# Fitting an antibody to the strands of a CARDB domain

How can an antibody grip a surface where charged, polar and greasy side chains sit side by side? Covering a charge strips away its water, a cost that new interactions must repay. This is the problem posed by a site made largely of β-strands on a CARDB domain-containing protein from Halodesulfurarchaeum.

Target sequence: MERRTVLRATGTVLLGLTAGCLGDDEPEFMLRVVNQNFGAGPDGNLTVWVTVSNPGNERQSGTVYVKADLNDDSMVRVRDVTLDAHETTEIQITYDQVYDDVTSFTLDASVEESE

Starting antibody Fv: VH: EVQLVQSGAEVKKPGESLKISCKGSGYTSKYPYIGWVRQMPGKGLEWMGIIDPPNSDTRYSPSFQGQVTISADKSITTAYLQWSSLKASDTAMYYCARGLDWDVDNDLGLWGQGTLVTVSS VL: DIVMTQTPLSSPVTLGQPASISCRSSQSVLEKGIELLASWLQQRPGQPPRLLIYENSLRASGVPDRFSGSGAGTDFTLKISRVEAEDVGVYYCMQGLFRRATFGGGTKVEIK

Predicted complex (target, then binder):
């Protein structure tokens, strides 16, 4: 798997962090998307890279939702992730669409606690 | 190299208990989810359930809820499939499986060699 | 649960000729607009299943390029461009959203 990760430093620290002094009996969900990008993959198809991080001290599971509008069609892909404490991973999604033929694309990735 | 190694074949009688194992090895820093799949003789594949071994977080297919127990040993990456009282209809090949990477958890890229369970009177 | 319906049940093929296996899901889109994608497994006689294709069309590591996959809506297809003797076995489509797999009924590919 060949990936070109061009980090655009758009992320500031502490998105979605809440102070944990309230409510002792439920661990806070900590997984978060820390980067998302798109471009042509090695095969020339539209490819999305999403970086997910666990800044917490406990192993957690989440579902990554990748919401896309591709050439005016809306679609959502999901990936299940499980990350140990302080682990970061990169998810790659390849669309069945030649990148050079893309006329519009918007991307919004998020992660939610697994049910 | 990452592998899933299952315990050996079993020959049992109806009413007996059984616990079979699936041991993962070669993982660098992660404890993968382990799924169980049944294949009855001459039939297709059936999803039984999945476990996250460190947390013992277990989910069953509705068809297998209450029929089997999936468990794990927290000190090693071993998952178990267990029957309290075997039936002849439990005769099948049982596979453990997982995704190859965390980002493809739901495609079952790695499979154990299978454990044949034969239940006959 | 999502049902995966596979056709044909058996596909006898002359060596070197193509084979095509179809799979249809009971849904194409789930709640929240989630896209359903298919994976394809190969089970050679006496062996465990092996992943061939994931996310409709991506080949798993070590899978020859004579295997290809595609999908649109509820319809998914596995193609073998030139069947070889080693391709004999049963092929399953599957989906695994939310760590809950469902499998097609299988298609036996055999040399006639």
């Amino acid at each position: 798997m060949e990936r070109r990760t061009v980090l655009r430093a758009t992320g500031t620290v502490l998105l979605g962090l809440t102070a944990g002094c309230l409510g002792d009996d439920e661990p806070e969900f900590m997984l978060r998307v820390v980067n998302q990008n798109f471009g042509a993959g090695p095969d020339g198809n539209l490819t999305v890279w999403v970086t997910v991080s666990n800044p917490g001290n406990e192993r957690q599971s989440g579902t990554v939702y990748v919401k896309a509008d591709l050439n005016d069609d809306s679609m959502v892909r999901v990936r299940d992730v499980t990350l140990d404490a302080h682990e970061t991973t990169e998810i790659q999604i390849t669309y069945d669409q030649v990148y050079d033929d893309v006329t519009s694309f918007t991307l919004d990735a998020s992660v939610e606690e697994s049910e | 190299e990452v592998q899933l190694v299952q315990s050996g074949a079993e020959v049992k009688k109806p009413g007996e208990s059984l616990k079979i194992s699936c041991k993962g090895s070669g993982y660098t820093s992660k404890y993968p989810y382990i799924g169980w799949v049944r294949q009855m003789p001459g039939k297709g594949l059936e999803w039984m359930g999945i476990i996250d071994p460190p947390n013992s977080d277990t989910r069953y297919s509705p068809s297998f809820q209450g029929q089997v127990t999936i468990s794990a040993d927290k000190s090693i990456t071993t998952a178990y499939l267990q029957w309290s009282s075997l039936k002849a209809s439990d005769t099948a090949m049982y596979y453990c499986a997982r995704g190859l990477d965390w980002d493809v958890d739901n495609d079952l890229g790695l499979w154990g060699q299978g454990t044949l369970v034969t239940v006959s009177s | 649960d999502i049902v995966m319906t596979q056709t044909p049940l058996s596909s006898p093929v002359t060596l070197g000729q193509p084979a095509s296996i179809s799979c249809r899901s009971s849904q194409s889109v789930l709640e929240k607009g989630i896209e359903l994608l298919a994976s394809w497994l190969q089970q050679r006689p006496g062996q465990p299943p092996r992943l061939l294709i994931y996310e409709n069309s991506l080949r798993a590591s070590g899978v020859p390029d004579r295997f290809s996959g595609s999908g649109a809506g509820t319809d998914f297809t596995l193609k073998i461009s030139r069947v070889e003797a080693e391709d004999v076995g049963v092929y399953y489509c599957m989906q695994g959203l939310f760590r809950r797999a469902t499998f097609g009924g299988g298609t036996k590919v055999e040399i006639k």

All structures and outcomes here are computed, so experiments might tell a different story. H: and L: mark the antibody's heavy and light chains, unprefixed residues are the target's, and numbering is sequential along each chain. Each variant is built on and compared with the working design, the best so far.

## L:K32V + L:L97G

L:K32 in CDR-L1 rests against Y65 and forms a salt bridge with E112, while L:L97 in CDR-L3 grazes V78. How do these mutations change binding?

Result: They sharply erode predicted binding. No reliable pose emerges. Losing the charge pair, the leucine's bulk or both may be responsible.

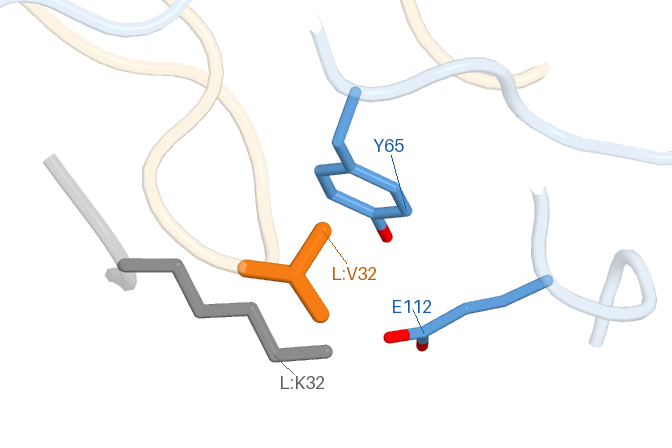
L:K32V near Y65 and E112, with the old side chain gray, the new one orange and target residues blue. Dashes in these pictures mark polar contacts in a single prediction; some don't hold up in repeat predictions, and the text doesn't count them.

## H:W102V + L:K32G

H:W102 in CDR-H3 brushes D80, and L:K32 meets Y65 and E112. Would swapping the working design for this variant improve binding?

Result: No, a large setback is predicted. The antibody's placement is uncertain. Both variants lacking L:K32 fare badly, suggesting that it matters here, though neither isolates it.

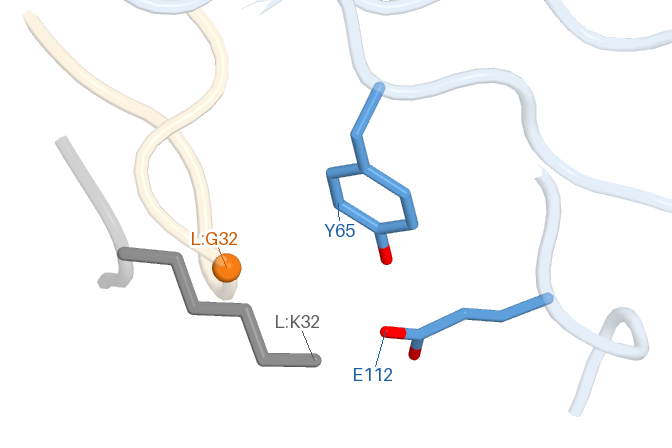
L:K32G beside Y65 and E112.

## L:E55Y

L:E55 in CDR-L2 forms a salt bridge with R79. Might a tyrosine here bind the target more poorly?

Result: Yes, poorer binding is expected. The new contacts are unclear, but a neutral ring cannot replace the charge pair, which probably explains the decline.

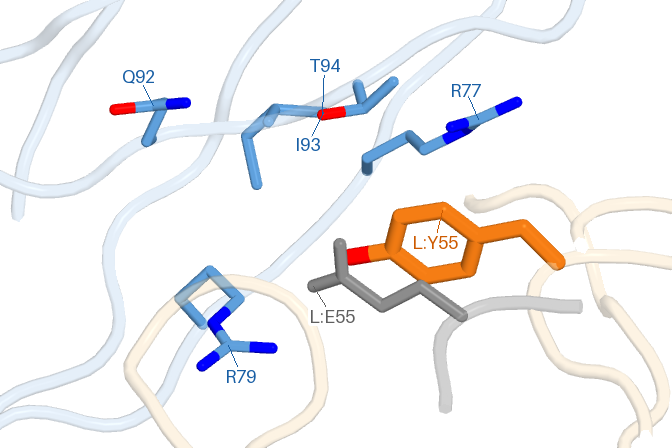
L:E55Y among R77, R79, Q92, I93 and T94.

## H:V104D + L:G33P

H:V104 in CDR-H3 has no consistent partner, and L:G33 in CDR-L1 just reaches V76. Can these mutations be regarded as beneficial?

Result: No, they are predicted to be highly detrimental. No dependable complex is modelled. Proline may distort the loop or remove a needed backbone NH, although the added acid could also contribute.

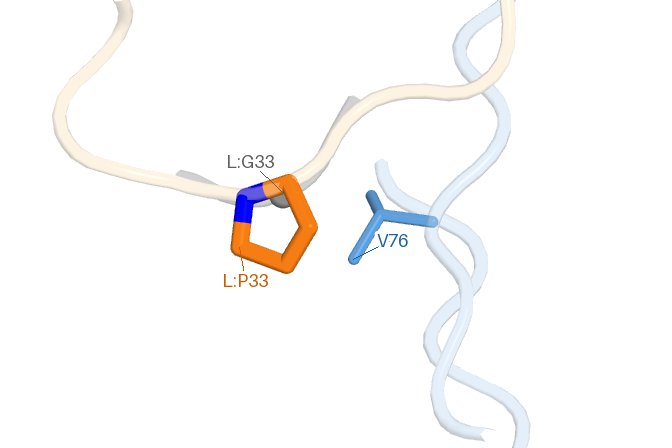
L:G33P next to V76.

## H:D103N + H:D105P

In CDR-H3, H:D103 holds R79 through a salt bridge and a backbone hydrogen bond, while H:D105 skims D80. What does replacing both acids do to binding?

Result: It boosts predicted binding, and this variant becomes the working design. H:N103 lies against Q92 and hydrogen-bonds to its backbone. R79 now meets H:P105 and the backbone of H:W102, and L:S57 reaches D96. Removing negative charge near D80 may help, but neither mutation can be credited alone.

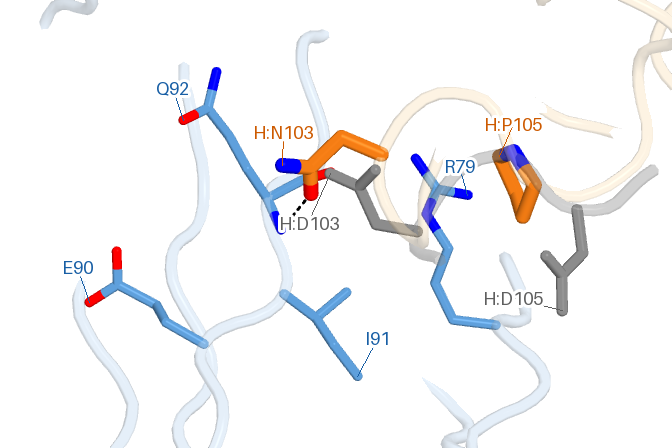
H:D103N + H:D105P with R79, E90, I91 and Q92.

## H:N55K

H:N55 in CDR-H2 hydrogen-bonds to the target's R59. Would switching to lysine improve on the working design?

Result: No, the prediction is a setback. Lysine finds no lasting partner, and the contacts from H:W102 to R79 and L:S57 to D96 disappear. A positive side chain is probably unwelcome beside arginine.

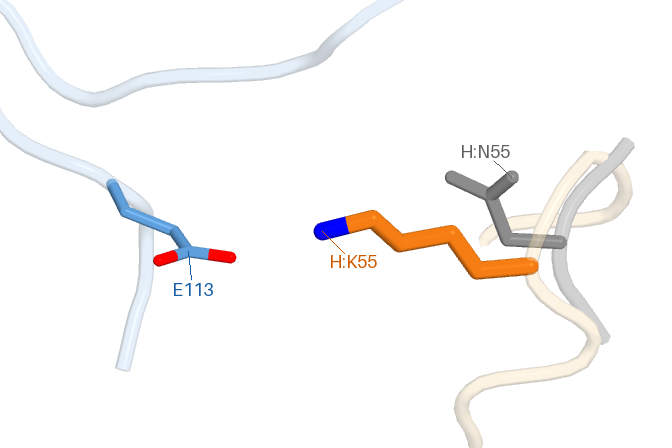
H:N55K with E113.

## H:Y31L + L:E31Q

H:Y31 in CDR-H1 lightly touches D80, whereas L:E31 in CDR-L1 has no regular contact. Might this variant bind more weakly?

Result: Yes, weaker binding is expected. Neither new residue settles against the target, and the hydrogen bonds from H:W102 to R79 and H:N103 to Q92 vanish. The mutated residues' own contacts explain little, so the effect may be indirect.

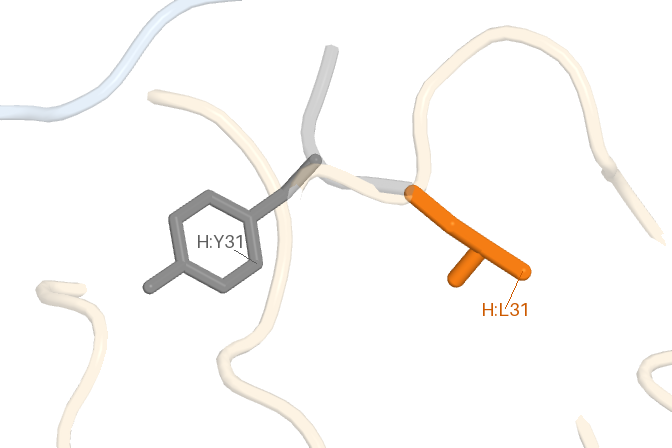
The H:Y31L mutation in close-up.

## L:E55D + L:L58I

In CDR-L2, L:E55 now pairs with both R77 and R79, and L:L58 leans on T94. Do these mutations benefit engagement of the target?

Result: No, they are predicted to be inconsequential and are not kept. Aspartate retains both salt bridges, and isoleucine still meets T94. Considered alongside L:E55Y, this suggests that the acid's charge matters more than its length.

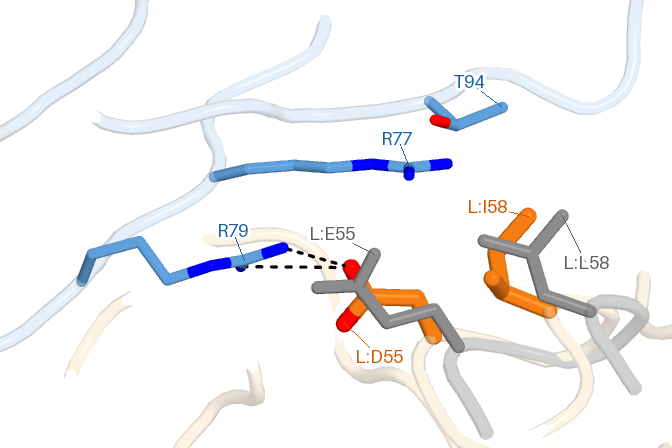
L:E55D + L:L58I with R77, R79 and T94.

## L:I34F + L:R99H

L:I34 in CDR-L1 nestles against Y65 and V78, and L:R99 in CDR-L3 forms a salt bridge with D80. How does binding respond to this pair?

Result: Predicted binding erodes severely. No trustworthy pose is found. Phenylalanine may crowd the hydrophobic patch, while the shorter, mostly neutral histidine may lose arginine's contacts without replacing them.

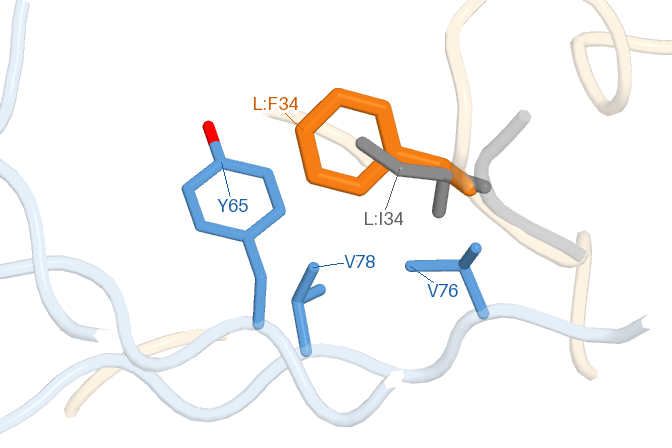
L:I34F near Y65, V76 and V78.

## H:Y33W

H:Y33 in CDR-H1 hydrogen-bonds to T82. Would trading the working design for the tryptophan variant improve binding?

Result: Yes, an improvement is predicted, and the mutation is carried forward. H:W33 keeps the bond to T82 as the pose shifts. The backbone of H:Y31 bonds to R59, H:N103 leaves Q92 for backbone pairing with T82, and H:P105 moves from R79 to D80. H:W102 loses its bond to R79. The larger ring may act by favoring this new seating.

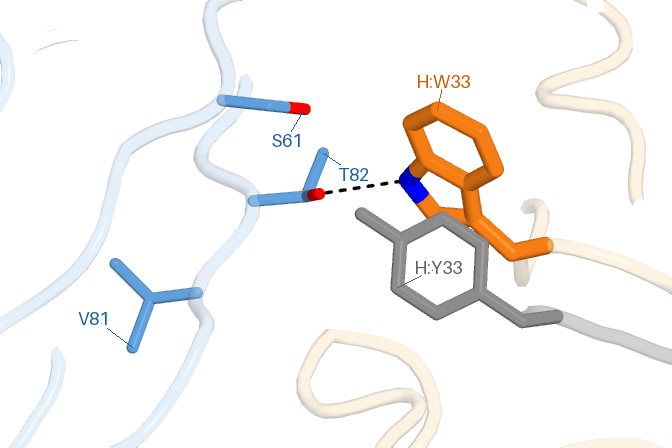
H:Y33W with S61, V81 and T82.

## H:W33Y + L:F98L

H:W33 bonds to T82, while L:F98 in CDR-L3 covers T63 and bonds through its backbone to D80. Might this variant be expected to bind more poorly?

Result: No, predicted binding is similar, and the working design stays. H:Y33 only grazes D80, and L:L98 has no stable partner. The pose shifts, giving up contacts with R59 while H:W102 meets T89, L:K32 meets Y65 and L:E55 pairs with R77. These gains may offset the losses, so tryptophan's advantage seems to depend on context.

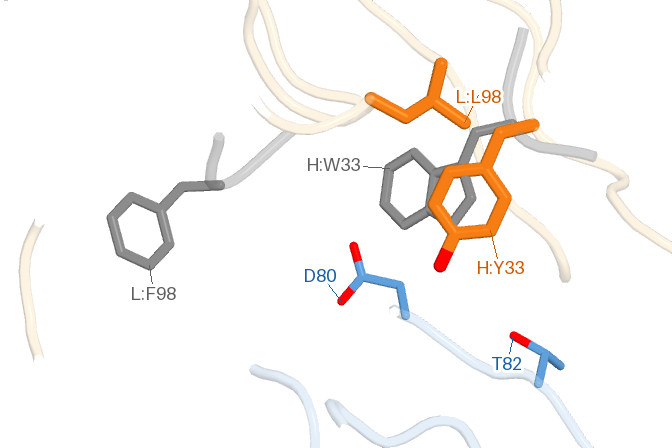
H:W33Y + L:F98L with D80 and T82.

## H:N106Q + L:R99G

H:N106 in CDR-H3 hydrogen-bonds to the side chain and backbone of D80. L:R99 engages D80 through packing, a salt bridge and a backbone bond, and also hydrogen-bonds to S114 and the backbones of G62 and V81. Can this pair be considered beneficial?

Result: No, it is computed to be strongly detrimental. Glycine makes no persistent contact, glutamine merely skims V78, R79 and D80, and L:G33 loses its backbone pairing with V76. Removing arginine's long side chain is a plausible cause, though it is not tested alone.

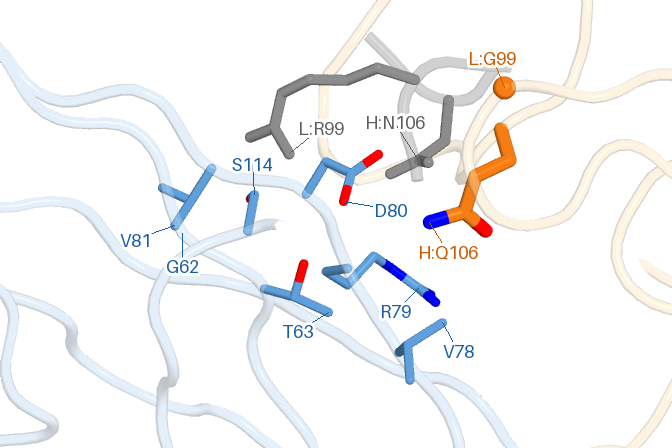
H:N106Q + L:R99G with G62, T63, V78, R79, D80, V81 and S114.

## H:D101S + H:N106D

In CDR-H3, H:D101 lacks a regular partner, while H:N106 sits against D80 and hydrogen-bonds to it. How do these mutations alter binding?

Result: They leave predicted binding about as it is and are not adopted. H:S101 also lacks a partner. H:D106 still touches D80 and bonds to its backbone, despite bringing like charges together. The contacts do not show why this is tolerated.

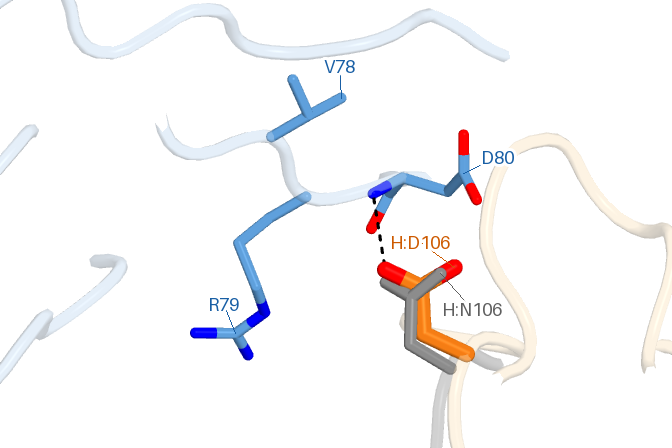
H:N106D beside V78, R79 and D80.

## H:P54V + L:R99Y

H:P54 in CDR-H2 rests on the target's R59, and L:R99 engages G62, D80, V81 and S114. Would adopting this variant improve binding?

Result: Yes, it is a predicted improvement and becomes the working design. Valine still meets R59. Tyrosine gives up the salt bridge but lies across S61, G62, D80 and S114, retaining hydrogen bonds to G62, V81 and D80. H:D52 settles against R59, the antibody's H:R59 bonds to S114, and H:N103 adds a bond to the T82 backbone, while H:N106 releases D80. Broad packing may compensate for the lost charge, though valine's share is unknown.

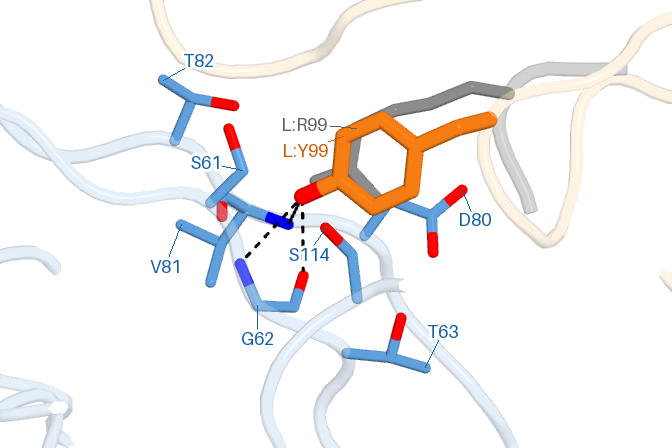
L:R99Y among S61, G62, T63, D80, V81, T82 and S114.

## H:D52R + L:I34Y

H:D52 in CDR-H2 forms a salt bridge with the target's R59, and L:I34 fits against V76 and V78. Might this variant bind less well?

Result: Yes, far poorer binding is expected. The antibody cannot be placed reliably. Arginine probably repels R59, and tyrosine may be too bulky for the valine patch.

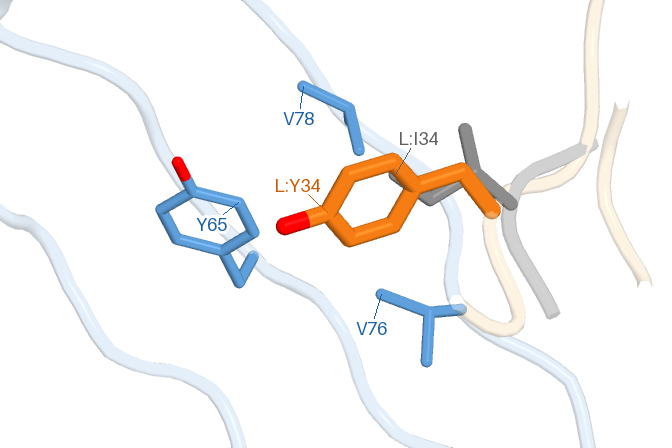
L:I34Y near Y65, V76 and V78.

## What this target wants from a binder

The best design in the series carries H:Y33W + H:P54V + H:D103N + H:D105P + L:R99Y. Its predicted binding is far better than that of the start, with moderate confidence in the modelled interface.

Final sequence: VH: EVQLVQSGAEVKKPGESLKISCKGSGYTSKYPWIGWVRQMPGKGLEWMGIIDPVNSDTRYSPSFQGQVTISADKSITTAYLQWSSLKASDTAMYYCARGLDWNVPNDLGLWGQGTLVTVSS VL: DIVMTQTPLSSPVTLGQPASISCRSSQSVLEKGIELLASWLQQRPGQPPRLLIYENSLRASGVPDRFSGSGAGTDFTLKISRVEAEDVGVYYCMQGLFYRATFGGGTKVEIK

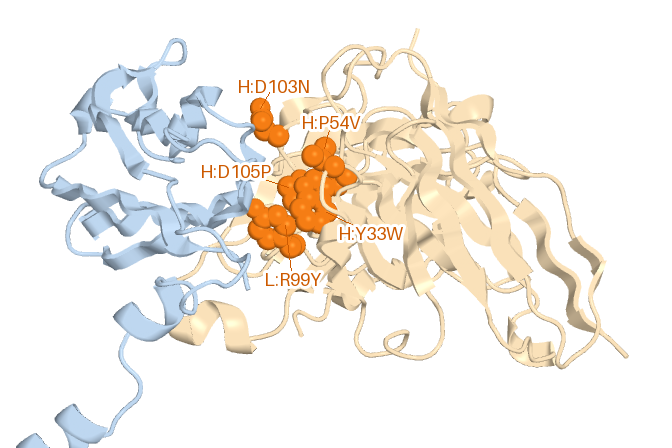
The whole final complex, with the target pale blue, the antibody pale orange and side chains that differ from the start as orange spheres.

The predictions favor acids facing the target's arginines: H:D52 at R59, L:E35 at R77 and L:E55 at R79, where aspartate also serves. H:K30 supplies the opposite charge for E87. The patch around V76, V78 and Y65 takes hydrophobic side chains from L:I34, L:L97 and L:F98, while L:G33 and L:E35 pair with the backbone of V76.

Around D80 and T82, the favored residues are uncharged and offer packing or hydrogen bonds: tryptophan at H:33, asparagine at H:103, proline at H:105 and tyrosine at L:99.

The predictions most directly disfavor lysine at H:55 and tyrosine in place of the L:55 acid. Paired mutations add more tentative warnings against arginine at H:52, aromatic rings at L:34, proline at L:33, glycine or histidine at L:99, and trimming L:K32 or H:Y31.